# Designing a minibinder against GrpE

On a loop of our target sits a valine, flanked by an aspartate and a glutamine, with the first helix of a small binder resting against it. The target is GrpE from Myxococcia, a nucleotide exchange factor for the chaperone DnaK. Every structure and outcome here is a model prediction, and experiments might tell a different story.

Here is the target: MAVNDSQNPELGAGPAPAGGQAAEAPSAGEGQGFELLRRELEQVRGELHDSSVKLEELARAYASLINDQSDFRVRLEREKERVLETERGTIAQPLLEVSDELDRALAAAVSDEGPLAQGVRLIHEGLRKRLSRLGIERLSVVGKPFDPNLAEAVDLVPVDVQGLDGTVVEEALPGYRLGGRVLRAAKVRVARFAPAASPRAEPAEPSHR

And here is our starting minibinder: SSREERLERARERLRRALEENGEDDEDLVDELFAVIATTPRPEIERRFRRVFRRFGVPPPENLEEAIDEILA

In silico complex, binder last:
């Protein structure tokens, strides 16, 4: 809002006073006084304009800062989510170890149908379901080409078929992921082609069933 | 035929047998095939049962006969 210096102009007032005088030539002192006031008015208007321009520039800078703060908050929220995901994975590690212990116990009891073995199977199934609800999934690596991002080779298994070379043939320890992150690489045995040293005798073809 | 050809036929037979029992999980096929390729015949049934249990899939009633048909 511009500040108005409102002196009533004569055009907006009632009739001019009686006794109109021929305009006297302004004295040098009156002309100088009027010019000083005009110059001061122009200087104040210039200062107001400069201040208004600075205010607009500051307002733009402030808006840019607000936008930068919003962008920083989005980035901070993403980083918080990443940290929470990492901590969830860290807390899950003991649960993976418990799952491994249950796997070992069940491997020793594969054909046992007694109530203790059935109870351990139920516990293991419950743990697997809880892990799945947390987003923790077992890596599927057996029968696939060895991938060092998902697995660590702990043994080489000789095979006599070249097409199997470099494939995962057994899982010694399961691996797990949480979302897109590998929590624990699988430990696997990988096939290595090793040509047979003995000559290929013509074996009797197996009896067909 | 070569051992590779026999293994490929066994893989196809394995897949078909599982499909006939309503199982189309390729990871299950991969694991059972890895057992076939690397395990002596007397141990295959035991290892198949372990894989089936892990996947939550009941084994067929005559598992030994099914294995023999796959390997024929």
């Amino acid at each position: 809002m511009a500040v108005n210096d409102s002196q009533n102009p004569e055009l907006g007032a009632g009739p001019a006073p009686a006794g109109g005088q021929a305009a006297e030539a302004p004295s040098a002192g009156e002309g100088q006084g009027f010019e000083l006031l005009r110059r001061e008015l122009e200087q104040v208007r210039g200062e107001l304009h400069d201040s208004s321009v600075k205010l607009e520039e500051l307002a733009r800078a402030y808006a840019s800062l607000i936008n930068d703060q919003s962008d920083f908050r989005v980035r901070l929220e993403r980083e918080k989510e990443r940290v929470l995901e990492t901590e969830r994975g860290t807390i899950a590690q003991p649960l993976l170890e418990v799952s491994d212990e249950l796997d070992r116990a069940l491997a020793a009891a594969v054909s046992d149908e007694g109530p203790l073995a059935q109870g351990v199977r139920l516990i293991h199934e419950g743990l697997r379901k809880r892990l799945s609800r947390l987003g923790i999934e077992r890596l599927s690596v057996v029968g696939k080409p060895f991938d060092p991002n998902l697995a660590e080779a702990v043994d080489l298994v000789p095979v006599d078929v070249q097409g199997l070379d470099g494939t995962v043939v057994e899982e010694a320890l399961p691996g797990y992921r949480l979302g897109g992150r590998v929590l624990r690489a699988a430990k696997v045995r990988v096939a290595r082609f090793a040509p047979a040293a003995s000559p290929r005798a013509e074996p009797a073809e197996p009896s067909h069933r | 035929s070569s051992r590779e050809e026999r293994l490929e036929r066994a893989r196809e037979r394995l897949r078909r047998a599982l499909e006939e029992n309503g199982e189309d999980d390729e990871d299950l096929v991969d694991e059972l095939f890895a057992v076939i390729a690397t395990t002596p015949r007397p141990e295959i049934e035991r290892r198949f049962r372990r894989v089936f249990r892990r996947f939550g899939v009941p084994p067929p009633e005559n598992l030994e006969e099914a294995i023999d048909e796959i390997l024929a």

Each trial mutates the best design so far, which we call the reference, and is compared with it.

## Trial 1: A37W/E65L/D68Q

Ala37, on the binder's second helix, grazes the target's Leu164, while Glu65 and Asp68, on its fourth, make no lasting contact. Predicted affinity is lower, and the model cannot place the variant reliably. Tryptophan may be too bulky here, but we cannot separate the three mutations.

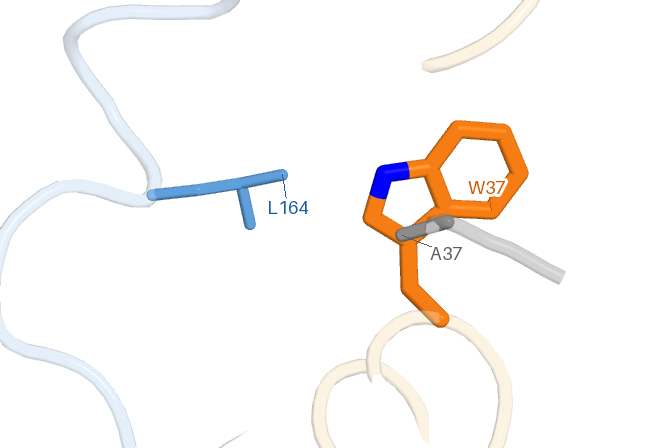
A37W, overlaid on the earlier pose near Leu164, with the old side chain gray, the new one orange and target residues blue. These views use one predicted model apiece and draw its polar contacts as dashes; a bond that most other predictions lack is treated as absent in the text.

## Trial 2: R53Q

Arg53, on the binder's third helix, hydrogen-bonds to the target's Val110 backbone and pairs with Glu113, but also presses against the positive Arg121. The modelled interface improves, so we carry R53Q forward.

Gln53 rests on the target's Leu106, and the binder's Arg50 now reaches Asp103 and Ala107. Relief from charge repulsion probably outweighs the lost salt bridge.

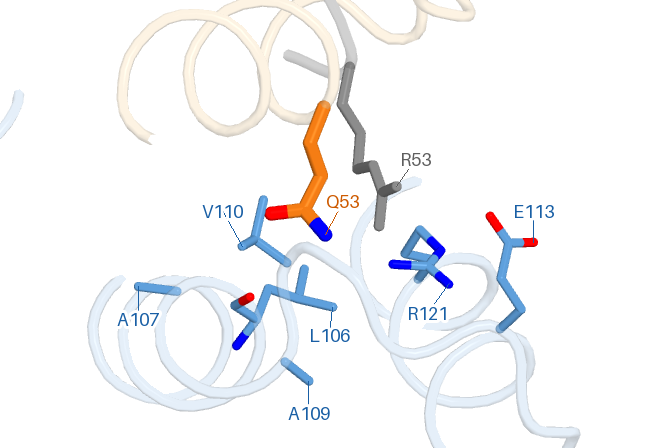
R53Q amid the target's Leu106, Val110, Glu113 and Arg121.

## Trial 3: D27H/A37Q/R50I

On the binder's second helix, Asp27 hydrogen-bonds to the target's Ser140 and pairs with Lys144, and Ala37 brushes Leu164. The binder's Arg50 holds those new contacts with Asp103 and Ala107. This combination is predicted to be strongly deleterious, and no dependable pose emerges. Two salt-bridging residues go at once, so we cannot blame any single mutation.

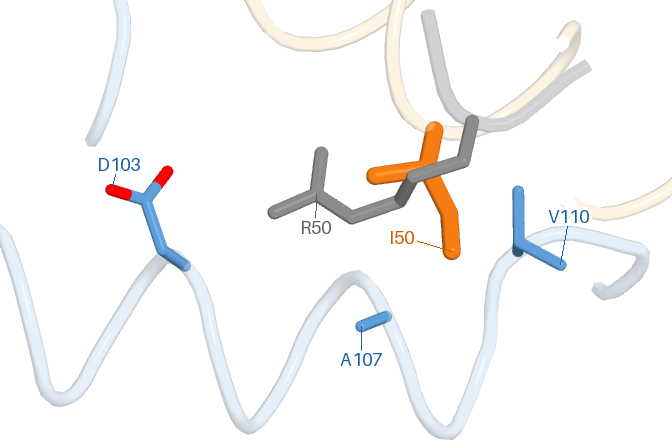
R50I beside the target's Asp103, Ala107 and Val110.

## Trial 4: A37P

Now we mutate only the binder's Ala37, at the edge of the target's Leu164. The variant is much less likely to bind, by the model, and its placement is uncertain. Proline lacks the backbone hydrogen a helix needs, so it may distort the second helix.

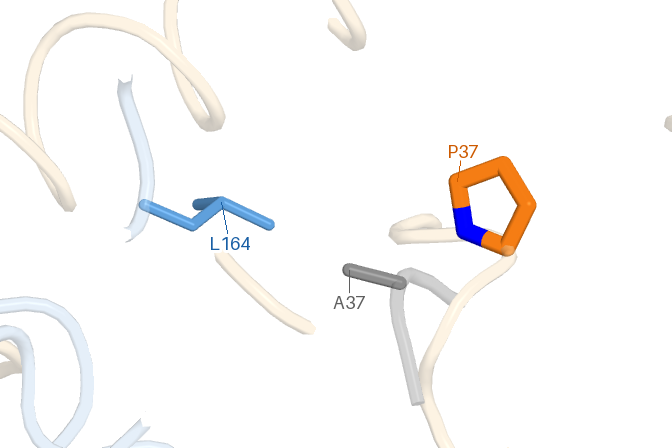
A37P, overlaid on the earlier pose near the target's Leu164.

## Trial 5: E4I

Glu4, on the binder's first helix, leans on the target's Val161, the valine we began with. Predicted affinity is far lower, with no convincing pose. Isoleucine might seem a natural partner for valine, but perhaps glutamate's polar tip matters too.

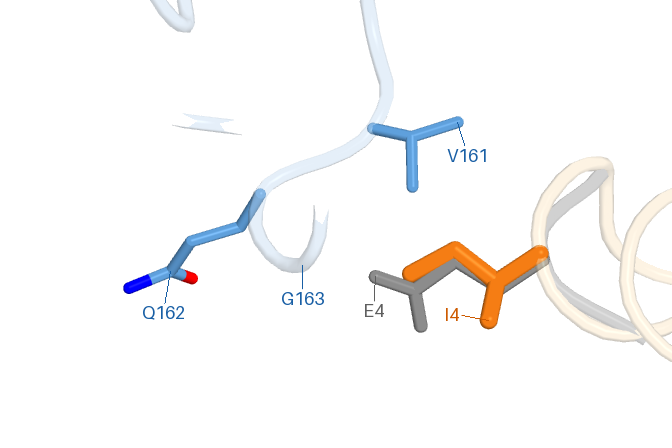
E4I, overlaid on the earlier pose by the target's Val161, Gln162 and Gly163.

## Trial 6: R47E

Arg47, on the binder's third helix, forms a salt bridge with the target's Glu170. Reversing its charge is expected to hurt, and the model loses confidence in the complex. Presumably an attraction has become a repulsion.

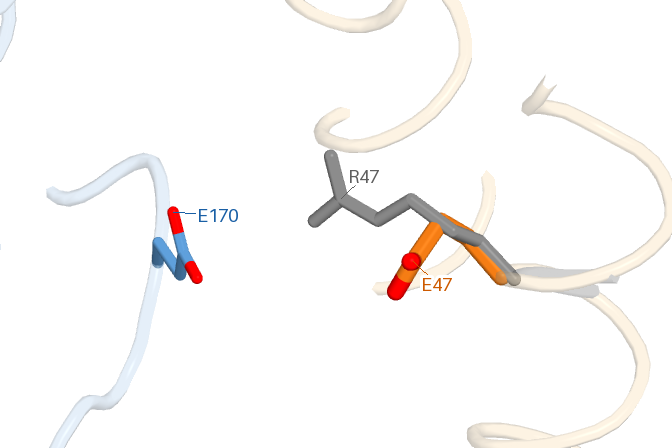
R47E and the target's Glu170.

## Trial 7: R54F

Also on the third helix, the binder's Arg54 lies against the target's like-charged Arg138 while pairing with Glu171. The modelled interface deteriorates sharply, leaving no trustworthy pose. Phenylalanine removes repulsion and salt bridge together, and here the bridge seems to matter more.

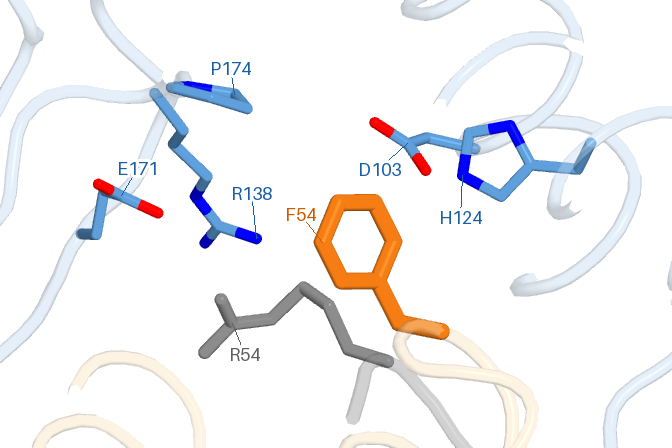
R54F with the target's Arg138 and Glu171.

## Trial 8: E31D

Glu31, on the binder's second helix, lies against the target's Val142. Shortening it is expected to hurt badly, and the binder finds no settled position. The charge is unchanged, so the cause may be lost reach or aspartate's poorer fit in helices.

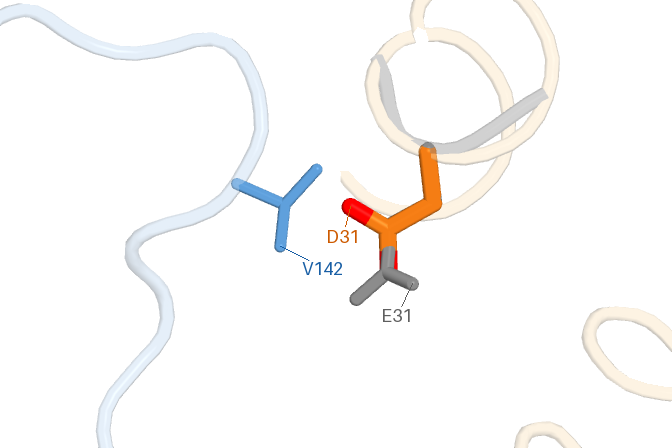
E31D, overlaid on the earlier pose at the target's Val142.

## Trial 9: R3L

Arg3, on the binder's first helix, touches the target's Asp160 and forms a salt bridge with it. By the model, binding becomes far less likely, with no reliable pose. Leucine offers the aspartate no charge, which probably loosens this end of the interface.

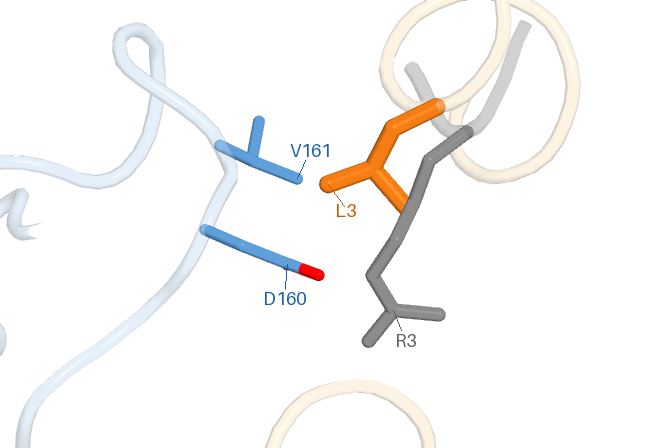
R3L, overlaid on the earlier pose by the target's Asp160 and Val161.

## Trial 10: E4L

We return to the binder's Glu4, against the target's Val161. Leucine is predicted to be highly deleterious, and the pose is doubtful. With isoleucine faring similarly, hydrophobic contact alone appears insufficient here.

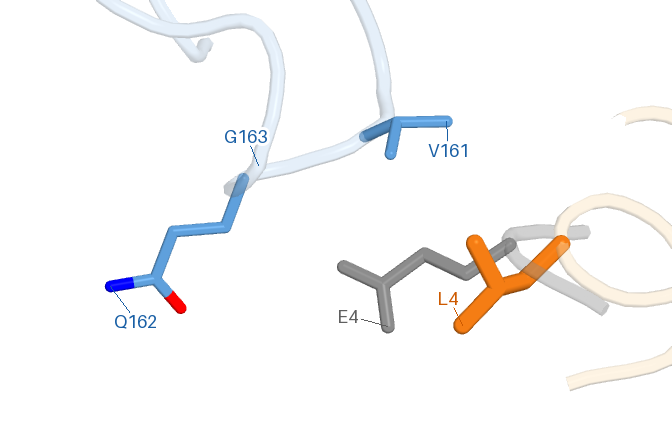
E4L near the target's Val161, Gln162 and Gly163.

## Trial 11: L7M

One helical turn along, the binder's Leu7 also nestles against the target's Val161. Predicted affinity is much lower, and the model cannot settle on a complex. Both side chains are hydrophobic, so the contacts offer little explanation, though leucine's branched shape may matter.

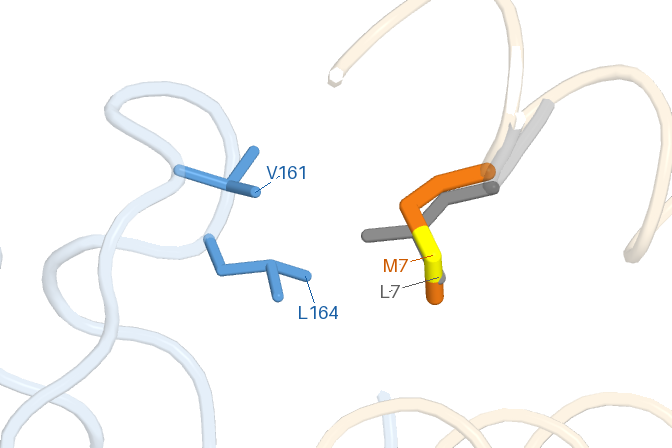
L7M, overlaid on the earlier pose near the target's Val161 and Leu164.

## Trial 12: R50I

The binder's Arg50 lies on the target's Ala107 and engages Asp103 through a salt bridge and a backbone hydrogen bond. The modelled interface improves greatly, and R50I joins R53Q in the reference.

Ile50 covers the target's Ala107 and Val110, a nonpolar patch that plausibly suits it better than arginine. The binder's Gln53 gains hydrogen bonds to Arg121 and the Leu106 backbone, although Arg3 stops packing against Asp160. Looking back, trial 3 probably suffered from D27H, A37Q or both.

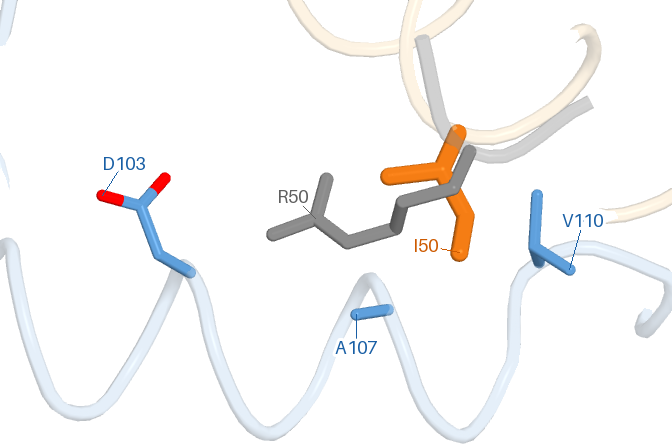
R50I with the target's Asp103, Ala107 and Val110.

## Trial 13: E4K/L7P/R46Y

The binder's Glu4 and Leu7 both touch the target's Val161, and Glu4 now hydrogen-bonds to the Gly163 backbone. Arg46, on the binder's third helix, only skims Val110. Together, the mutations are expected to hurt severely, and no credible pose results. A helical proline and a charge reversal are both suspects, but neither is isolated.

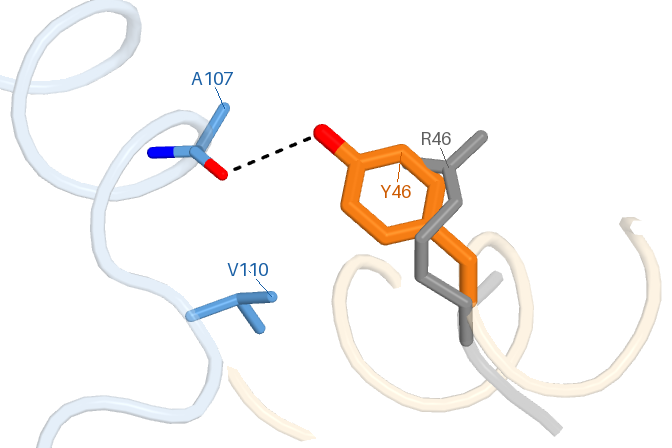
R46Y near the target's Ala107 and Val110.

## Trial 14: I50F

The binder's Ile50 spans the target's Ala107 and Val110. With phenylalanine, predicted affinity is far lower. The ring keeps Ala107 but loses Val110, suggesting that this patch selects for shape as well as hydrophobicity.

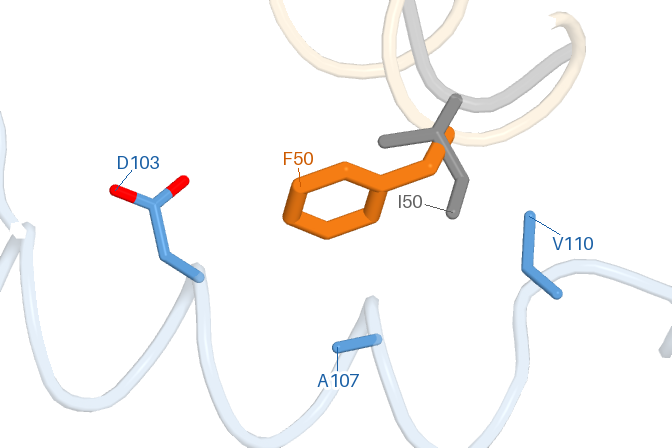
I50F by the target's Asp103, Ala107 and Val110.

## Trial 15: N21M/E23V/A34V

The binder's Asn21, on the first helix, and Glu23, in a loop, have no persistent target contact, while Ala34, on the second helix, touches the target's Val169. The set is predicted to be beneficial, and we keep all three.

Val34 reaches the target's Gly143 as well as Val169, whereas Met21 and Val23 still make no stable contact. Fuller packing is a plausible reason, but no variant tests A34V alone.

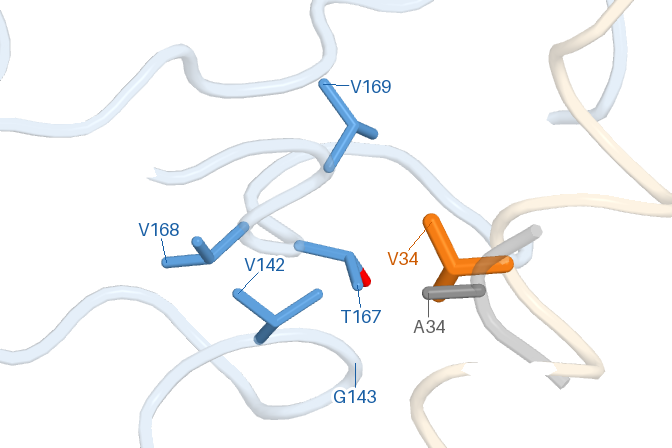
A34V among the target's Val142, Gly143 and Val169.

## Trial 16: I50V

Again we take the binder's Ile50, lying over the target's Ala107 and Val110. Valine is predicted to be neutral, so the reference keeps isoleucine. Val50 preserves both contacts, suggesting that a compact, branched side chain suffices.

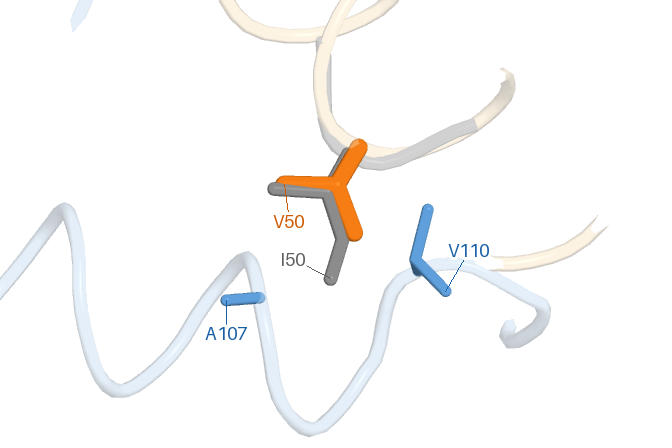
I50V against the target's Ala107 and Val110.

## What this target wants

Our best design carries N21M/E23V/A34V/R50I/R53Q. It is modelled confidently and is much more likely to bind, by the model, than the starting design.

Here is its sequence: SSREERLERARERLRRALEEMGVDDEDLVDELFVVIATTPRPEIERRFRIVFQRFGVPPPENLEEAIDEILA

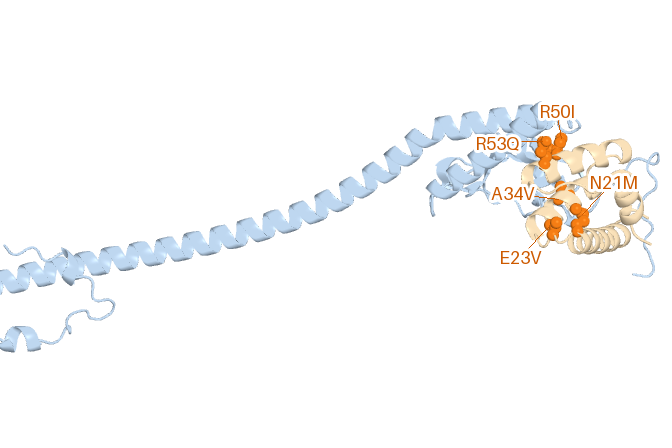
The final complex, with the target pale blue, the binder pale orange and side chains that differ from the start as orange spheres.

On the binder's third helix, the predictions favor isoleucine or valine at position 50, over the target's Ala107 and Val110, and neutral, polar glutamine at 53, beside Arg121. They favor arginine at 54 for the target's Glu171, and arginine over glutamate at 47, although its bridge to Glu170 is not seen in the final model.

On the first helix, they favor keeping Arg3 for the target's Asp160, with Glu4 and Leu7 against Val161. On the second, they favor Glu31 against the target's Val142 and, tentatively, Val34 over Gly143 and Val169. The binder's Asp27, paired with the target's Lys144, and Thr38, on Val169, also carry the interface, though neither is tested alone.

The predictions argue against proline within the binder's helices, phenylalanine at 50 or 54, and aliphatic replacements at 3 or 4. Even conservative mutations at 7 and 31 are disfavored, so shape seems to count here as much as chemistry.